Biochemist: The target is the tRNA lysidine(34) synthetase TilS from Gammaproteobacteria, possibly just one domain: LGELPASLAQAELRQPAADEQVIVRFQAHGYHHVVGRAGGREMKKLWQELGVPPWQRERIPLIYYNQTLIAAPGLFITRAGAAGETQ

The starting nanobody, numbered sequentially along its chain: QVQLQESGGGLVQPGGSLRLSCAASGDVRSILMMGWYRQSPGKQRELVATITREGFILHVYSVKGRFTISRENAKNAWYLQMNSLKPEDTGVYYCHAILSDYRSSWGQGTQVTVSS

This is the structural model for those sequences.
Amino acid sequence: LGELPASLAQAELRQPAADEQVIVRFQAHGYHHVVGRAGGREMKKLWQELGVPPWQRERIPLIYYNQTLIAAPGLFITRAGAAGETQ
Amino acid sequence: QVQLQESGGGLVQPGGSLRLSCAASGDVRSILMMGWYRQSPGKQRELVATITREGFILHVYSVKGRFTISRENAKNAWYLQMNSLKPEDTGVYYCHAILSDYRSSWGQGTQVTVSS
Repeated sequence: LGELPASLAQAELRQPAADEQVIVRFQAHGYHHVVGRAGGREMKKLWQELGVPPWQRERIPLIYYNQTLIAAPGLFITRAGAAGETQ
Repeated sequence: QVQLQESGGGLVQPGGSLRLSCAASGDVRSILMMGWYRQSPGKQRELVATITREGFILHVYSVKGRFTISRENAKNAWYLQMNSLKPEDTGVYYCHAILSDYRSSWGQGTQVTVSS
């Protein structure tokens, strides 16, 4: 199927805390836990699992609260960005 | 390089609705993501919702089920439909574009006041 599920087409983020600035970046590194997947993984593996080839990765907007990666719209939400649940 | 103009703000009673519009001009094809942010008195500007060029949407949890972001490609316009408004939604609402050269552009803001 070429269509995204409704849950991936739109999603909710936790409210930023009073000391958190929302920043959009186009690079992410390191190890992250994403909602809907067991365990964490390095960004390279996450991109591979999502079928995002290397030349497209720099064009994907990434939402950060300060230095914490929160979400890539349509692709993933980290546990740090999830709404309604701790982590 | 991209100019943004918000409109549609105003005074509304709790429970009411408003529709904000963001009109873009200039190099609009360079817009990768549009977002709505708001700034309440004494607080920092905070994210409300975003929509990418591809149509993927994120909202902060506090507006879930009440606010809907959308776009109309033919008019180079983006919208924020705000329903079930609460006093805590009061603030200046800004649209914010992220561009393909990684620069961004802000609109001037439109005031939303939710009060009896």

Structural biologist: Every structure and outcome here is a model's prediction, not an experimental measurement.

Biochemist: What does p.Leu58Phe in the binder's CDR2 do?

Structural biologist: Computed binding drops sharply. Leu58 nestles among the target's Ala11, Leu13 and Pro73, whereas the phenylalanine candidate cannot be placed reliably. A rigid ring may be too bulky for this hydrophobic spot.

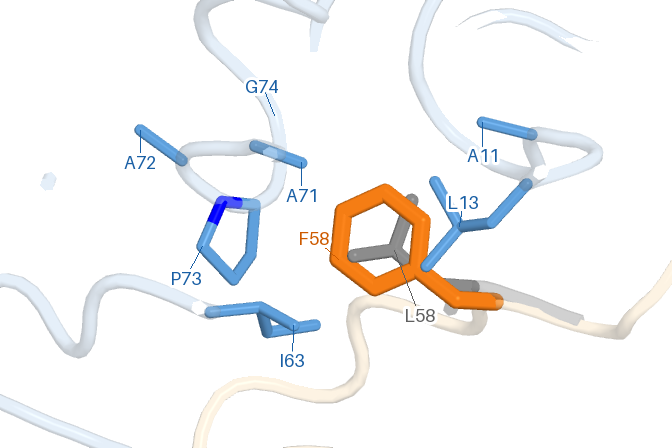
The edit p.Leu58Phe near target Ala11, Leu13 and Pro73, with the old side chain gray, the new one orange and target residues blue. Throughout, dashed lines are the polar contacts of just the one model drawn; the text follows the consensus of the predictions, so the two can differ.

Biochemist: And p.Ile98Leu, in CDR3?

Structural biologist: It is predicted to bind far more weakly. Ile98 rests against the target's Val24 and Phe26, and with leucine the binding mode becomes uncertain. The two are isomers, so the position of the branch probably matters.

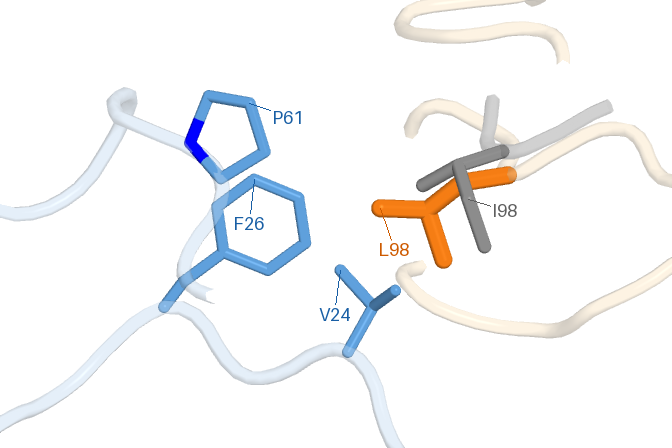
The edit p.Ile98Leu beside target Val24, Phe26 and Pro61.

Biochemist: What about p.Gly55Ile, in CDR2?

Structural biologist: That is expected to be a much weaker binder. Gly55 only grazes the target's Ala9, and isoleucine yields no dependable complex. The loop may need a backbone shape that glycine adopts most easily.

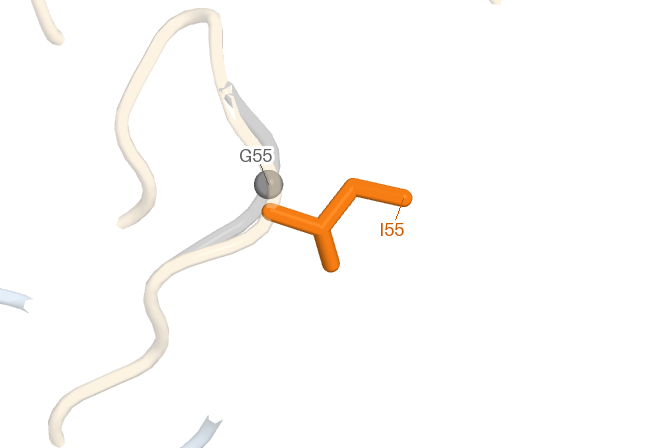
The edit p.Gly55Ile, overlaid on the earlier pose, with no target residue close enough to draw.

Biochemist: How does p.Phe56Tyr fare?

Structural biologist: Computed binding is essentially unchanged. Phe56 touches the target's Leu4, Ala9, Pro73 and Gly74, while tyrosine keeps only Pro73 and Gly74. The hydroxyl seems tolerated without adding anything, and the starting design remains the baseline.

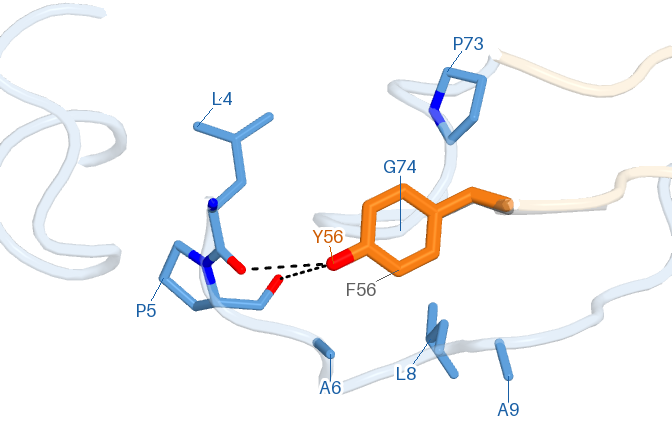
The edit p.Phe56Tyr near target Leu4, Ala9, Pro73 and Gly74.

Biochemist: What happens with p.Thr52Lys, also in CDR2?

Structural biologist: It is predicted to destabilize the complex severely. Thr52 lies against the target's Pro73, and lysine leaves the docking unresolved. A long, charged chain plausibly fits poorly beside that nonpolar ring.

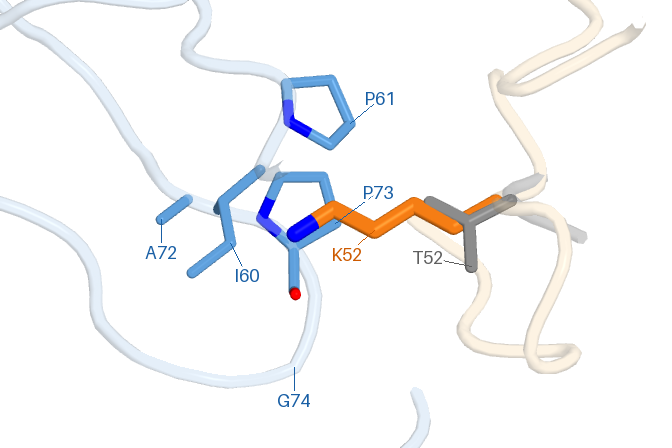
The edit p.Thr52Lys, overlaid on the earlier pose, near target Pro61 and Pro73.

Biochemist: And the CDR2 pair p.Thr50Gln/p.Ile57His?

Structural biologist: This candidate is far less likely to bind, by the model. In the baseline, Thr50 skims the target's Ile63, while Ile57 leans on target Gln10 and hydrogen-bonds backbone to backbone with Ala9 and Ala11. No trustworthy arrangement emerges after the edits, and either could be responsible.

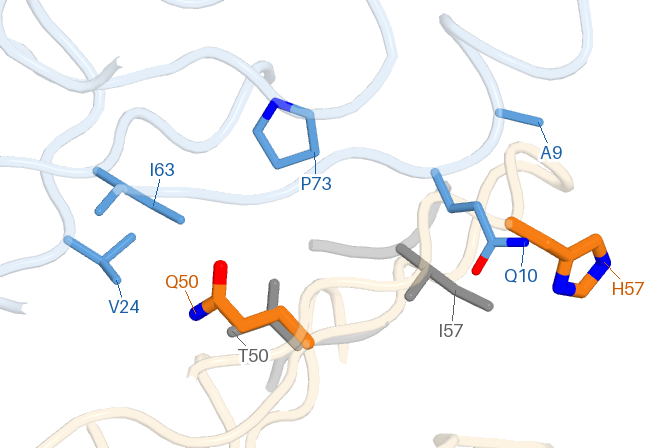
The edits p.Thr50Gln/p.Ile57His, overlaid on the earlier pose, near target Ala9, Gln10 and Ile63.

Biochemist: What does p.Phe56Val give?

Structural biologist: Computed binding goes down steeply. Valine still reaches the target's Leu4, Pro73 and Gly74, losing only Ala9, which hardly explains so large a fall. Branching next to the backbone might strain the loop.

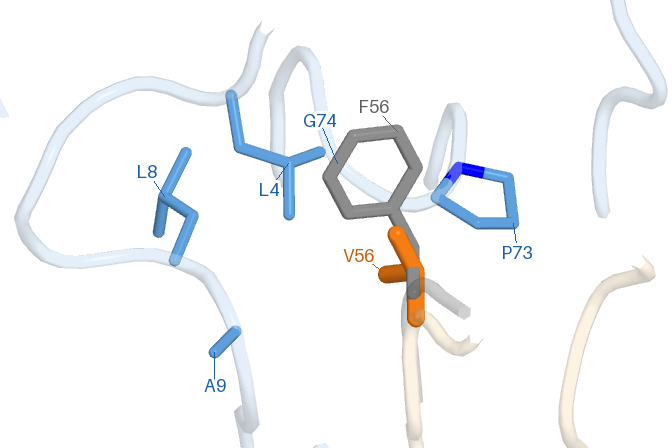
The edit p.Phe56Val near target Leu4, Ala9, Pro73 and Gly74.

Biochemist: And p.Phe56Gly?

Structural biologist: It is predicted to bind more tightly, and becomes the baseline. With the ring gone, the position merely brushes the target's Ala9, Pro73 and Gly74. However, binder Thr52 now meets target Pro61, and binder Leu58 meets target Ile77. Perhaps the more flexible loop lets these neighbors settle closer.

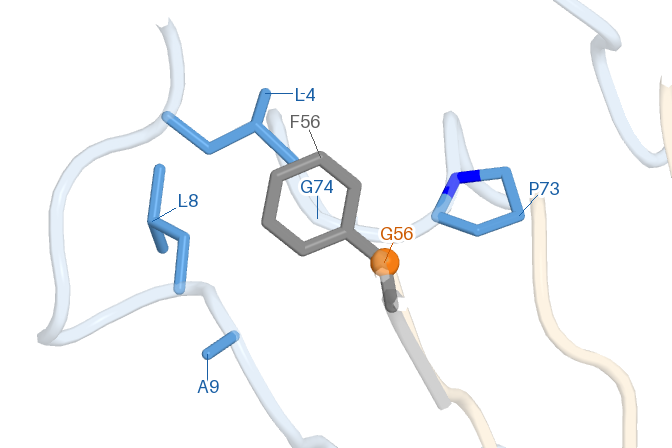
The edit p.Phe56Gly near target Leu4, Ala9, Pro73 and Gly74.

Biochemist: From there, what about p.Gly56Asp?

Structural biologist: The candidate is expected to be a far weaker binder. Aspartate presses against the target's Pro73 and Gly74, which glycine scarcely reaches, and binder Thr52 loses target Pro61. Putting a carboxylate against this uncharged patch is probably costly.

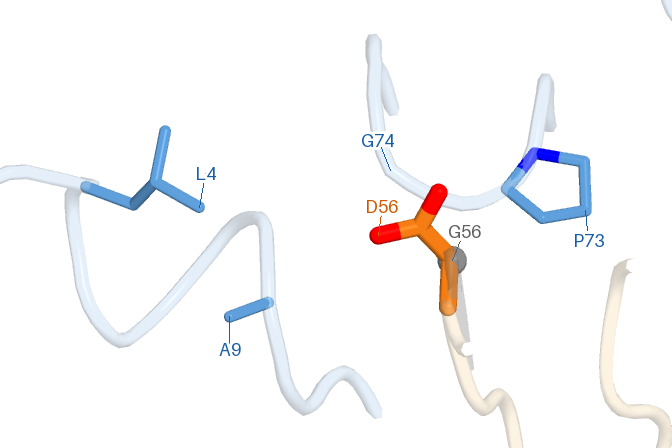
The edit p.Gly56Asp near target Pro73 and Gly74.

Biochemist: How does p.Arg53Ser in CDR2 fare?

Structural biologist: Computed binding goes up. The binder's Arg53 sits close to the target's Arg59, positive against positive, whereas serine has no lasting contact with the target. Relief of that repulsion is the likely reason. The baseline now carries Ser53 and Gly56.

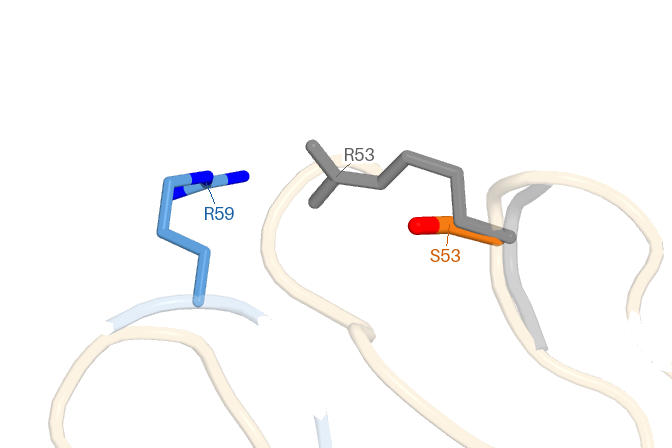
The edit p.Arg53Ser near target Arg59.

Biochemist: What about p.Gly56Arg/p.Tyr102Thr, spanning CDR2 and CDR3?

Structural biologist: Together they are predicted to destabilize the complex greatly. Arginine lies along the target's Pro73, Gly74 and Leu75, where glycine has little contact, and binder Thr52 again loses target Pro61. Thr102 keeps the tyrosine's contact with target Phe26 but lacks its hydrogen bond to the backbone of target Glu58. The effects of the two edits cannot be separated.

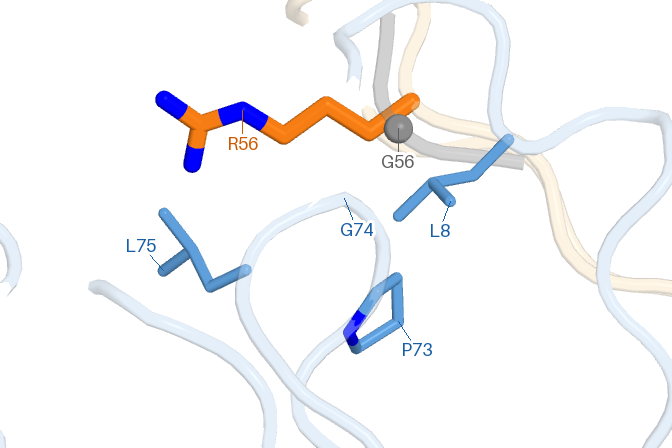
The edit p.Gly56Arg near target Pro73, Gly74 and Leu75.

Biochemist: And p.Tyr102Asn alone?

Structural biologist: By the model, it is much less likely to bind. Asparagine gives up both the target's Phe26 and the hydrogen bond to Glu58, just skimming Val24. Binder Leu32 also loses touch with target Arg59. Tyrosine apparently offers both a nonpolar face and the reach to that backbone.

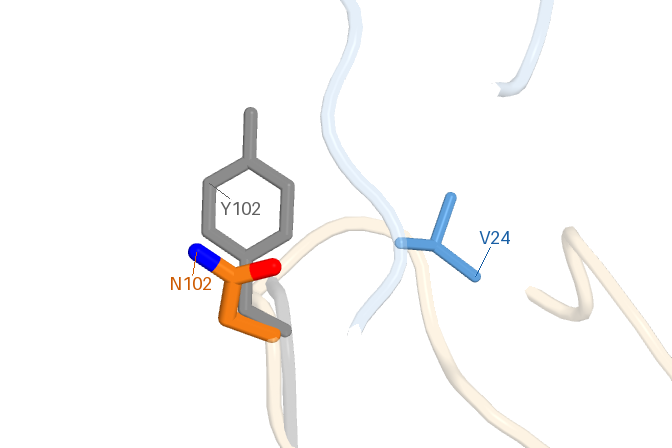
The edit p.Tyr102Asn near target Val24, with the old binder overlaid on the new pose.

Biochemist: What does p.Gly56Phe/p.His59Arg do in CDR2?

Structural biologist: It is expected to be a stronger binder, and becomes the baseline, keeping Ser53. The restored Phe56 covers the target's Pro73 and Gly74. Binder Arg59 keeps histidine's backbone hydrogen bond with target Leu13, adds one with Ala11, and lies against Glu12, forming a salt bridge. Binder Ile57 regains its backbone pairing with target Ala9 and Ala11 and its contact with Gln10.

In exchange, binder Leu32, Thr52 and Leu58 let go of target Arg59, Pro61 and Ile77, respectively. The salt bridge is an appealing explanation, but the edits arrive together, so neither gets sole credit.

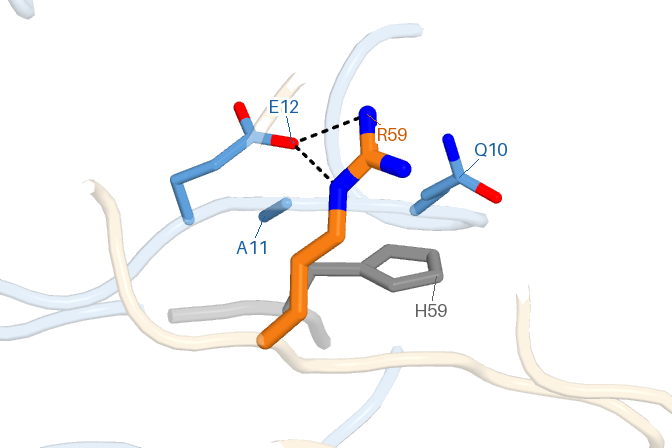
The edit p.His59Arg beside target Gln10, Ala11 and Glu12.

Biochemist: And p.Gly55Trp?

Structural biologist: Computed binding falls a long way. Glycine's glancing contact with the target's Ala9 gives way to a complex the model cannot settle on. As with isoleucine, the loop may have trouble accommodating a large side chain here.

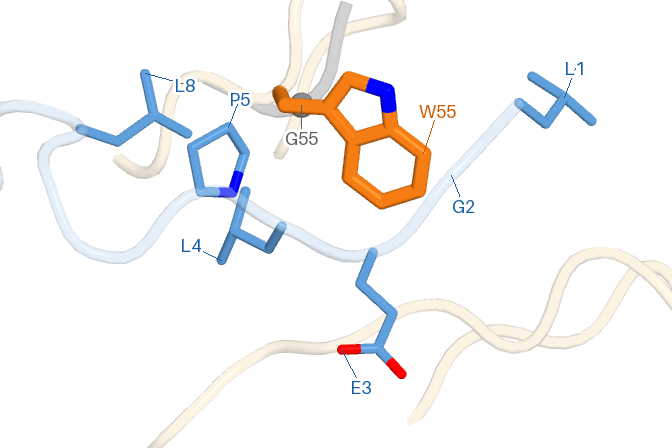
The edit p.Gly55Trp near target Leu4, Pro5 and Leu8.

Biochemist: How about p.Thr52Val?

Structural biologist: It is predicted to bind much more weakly, with no reliable placement. Valine is close to threonine in shape and should suit the target's Pro73, so that contact does not explain the result. Threonine's hydroxyl, which lysine also lacks, may help organize the loop.

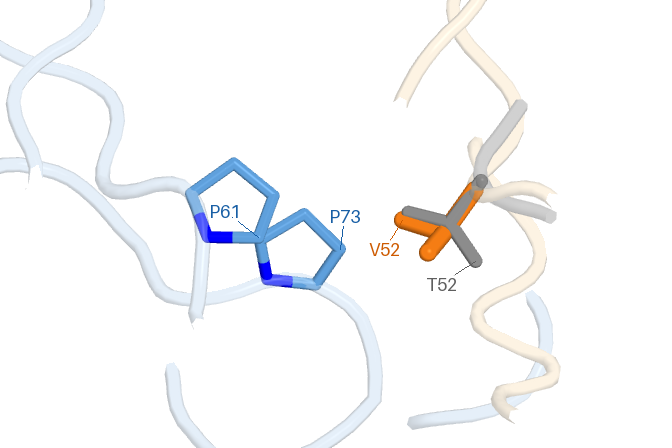
The edit p.Thr52Val, overlaid on the earlier pose, near target Pro61 and Pro73.

Biochemist: What comes of p.Leu58Trp?

Structural biologist: It is predicted to destabilize the complex heavily. Leucine's fit among the target's Ala11, Leu13 and Pro73 is replaced by an uncertain binding mode. Together with the phenylalanine result, this suggests too little room for an aromatic ring.

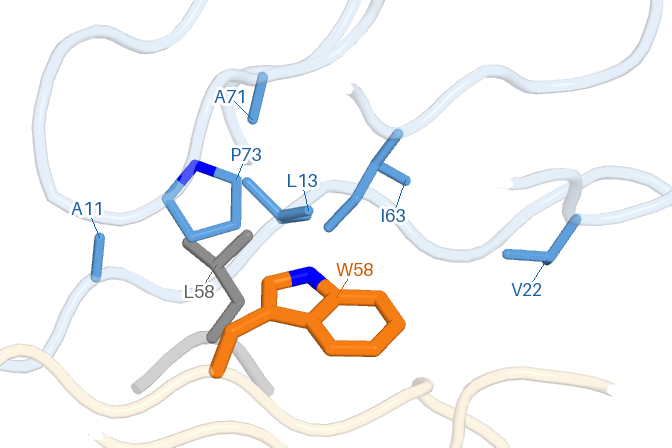
The edit p.Leu58Trp near target Ala11, Leu13 and Pro73.

Biochemist: And p.Arg59Tyr in the binder?

Structural biologist: Computed binding goes down sharply. Tyrosine preserves the backbone hydrogen bonds with the target's Ala11 and Leu13, but rests on Gln10 instead of Glu12, and the salt bridge disappears. Binder Tyr61 also loses its contact with target Glu12 and its backbone hydrogen bond to Gln15. Arginine's charge probably helps hold this stretch in place, so Arg59 stays.

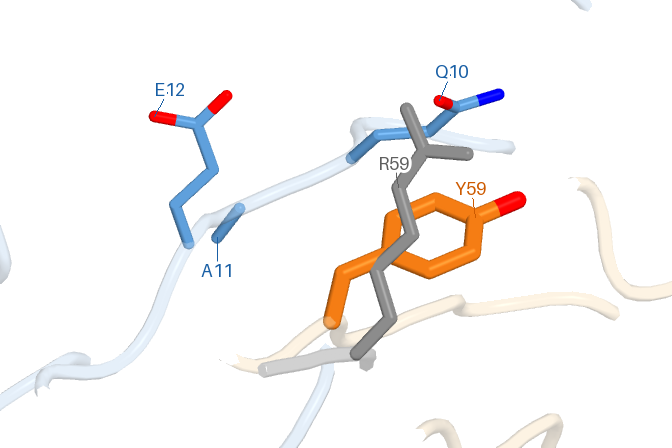
The edit p.Arg59Tyr beside target Gln10, Ala11 and Glu12.

Biochemist: Which design comes out best overall?

Structural biologist: The one carrying p.Arg53Ser/p.His59Arg, with position 56 back at phenylalanine. It is predicted to bind far more tightly than the starting design, with a confidently modelled interface.

Its sequence is: QVQLQESGGGLVQPGGSLRLSCAASGDVRSILMMGWYRQSPGKQRELVATITSEGFILRVYSVKGRFTISRENAKNAWYLQMNSLKPEDTGVYYCHAILSDYRSSWGQGTQVTVSS

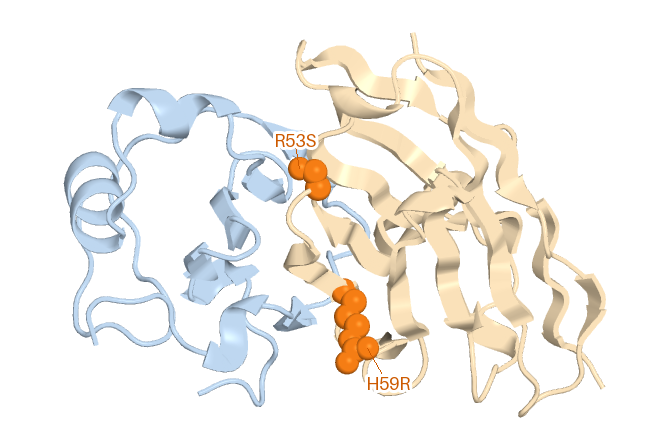
The final complex, with the target pale blue, the binder pale orange and side chains that differ from the start as orange spheres.

Biochemist: So what does this target want from a binder?

Structural biologist: The predictions favor a binder whose Ile57, Arg59 and Tyr61 pair backbone to backbone with the target's Ala9, Ala11 and Leu13. They favor positive charge facing target Glu12, supplied by Arg59 and the framework's Lys64, and a small neutral residue at binder position 53, near the target's own Arg59.

The nonpolar contacts appear to need precise shapes: Leu58 among target Ala11, Leu13 and Pro73, Ile98 against target Val24 and Phe26, and Tyr102 on Phe26 while hydrogen-bonding to the backbone of target Glu58. Binder Leu32 and Met33 extend that patch, and Tyr37 and Leu47 cover target Val22, though none of these four is varied.

In CDR2, the predictions favor keeping Thr52 and Gly55, while position 56 accepts phenylalanine, tyrosine or glycine. They argue against valine or aspartate at 56, bulk at 55, aromatic rings at 58, tyrosine at 59 and a short polar side chain at 102. Even swaps that look conservative, such as valine at 52 or leucine at 98, are predicted to cost a great deal of binding.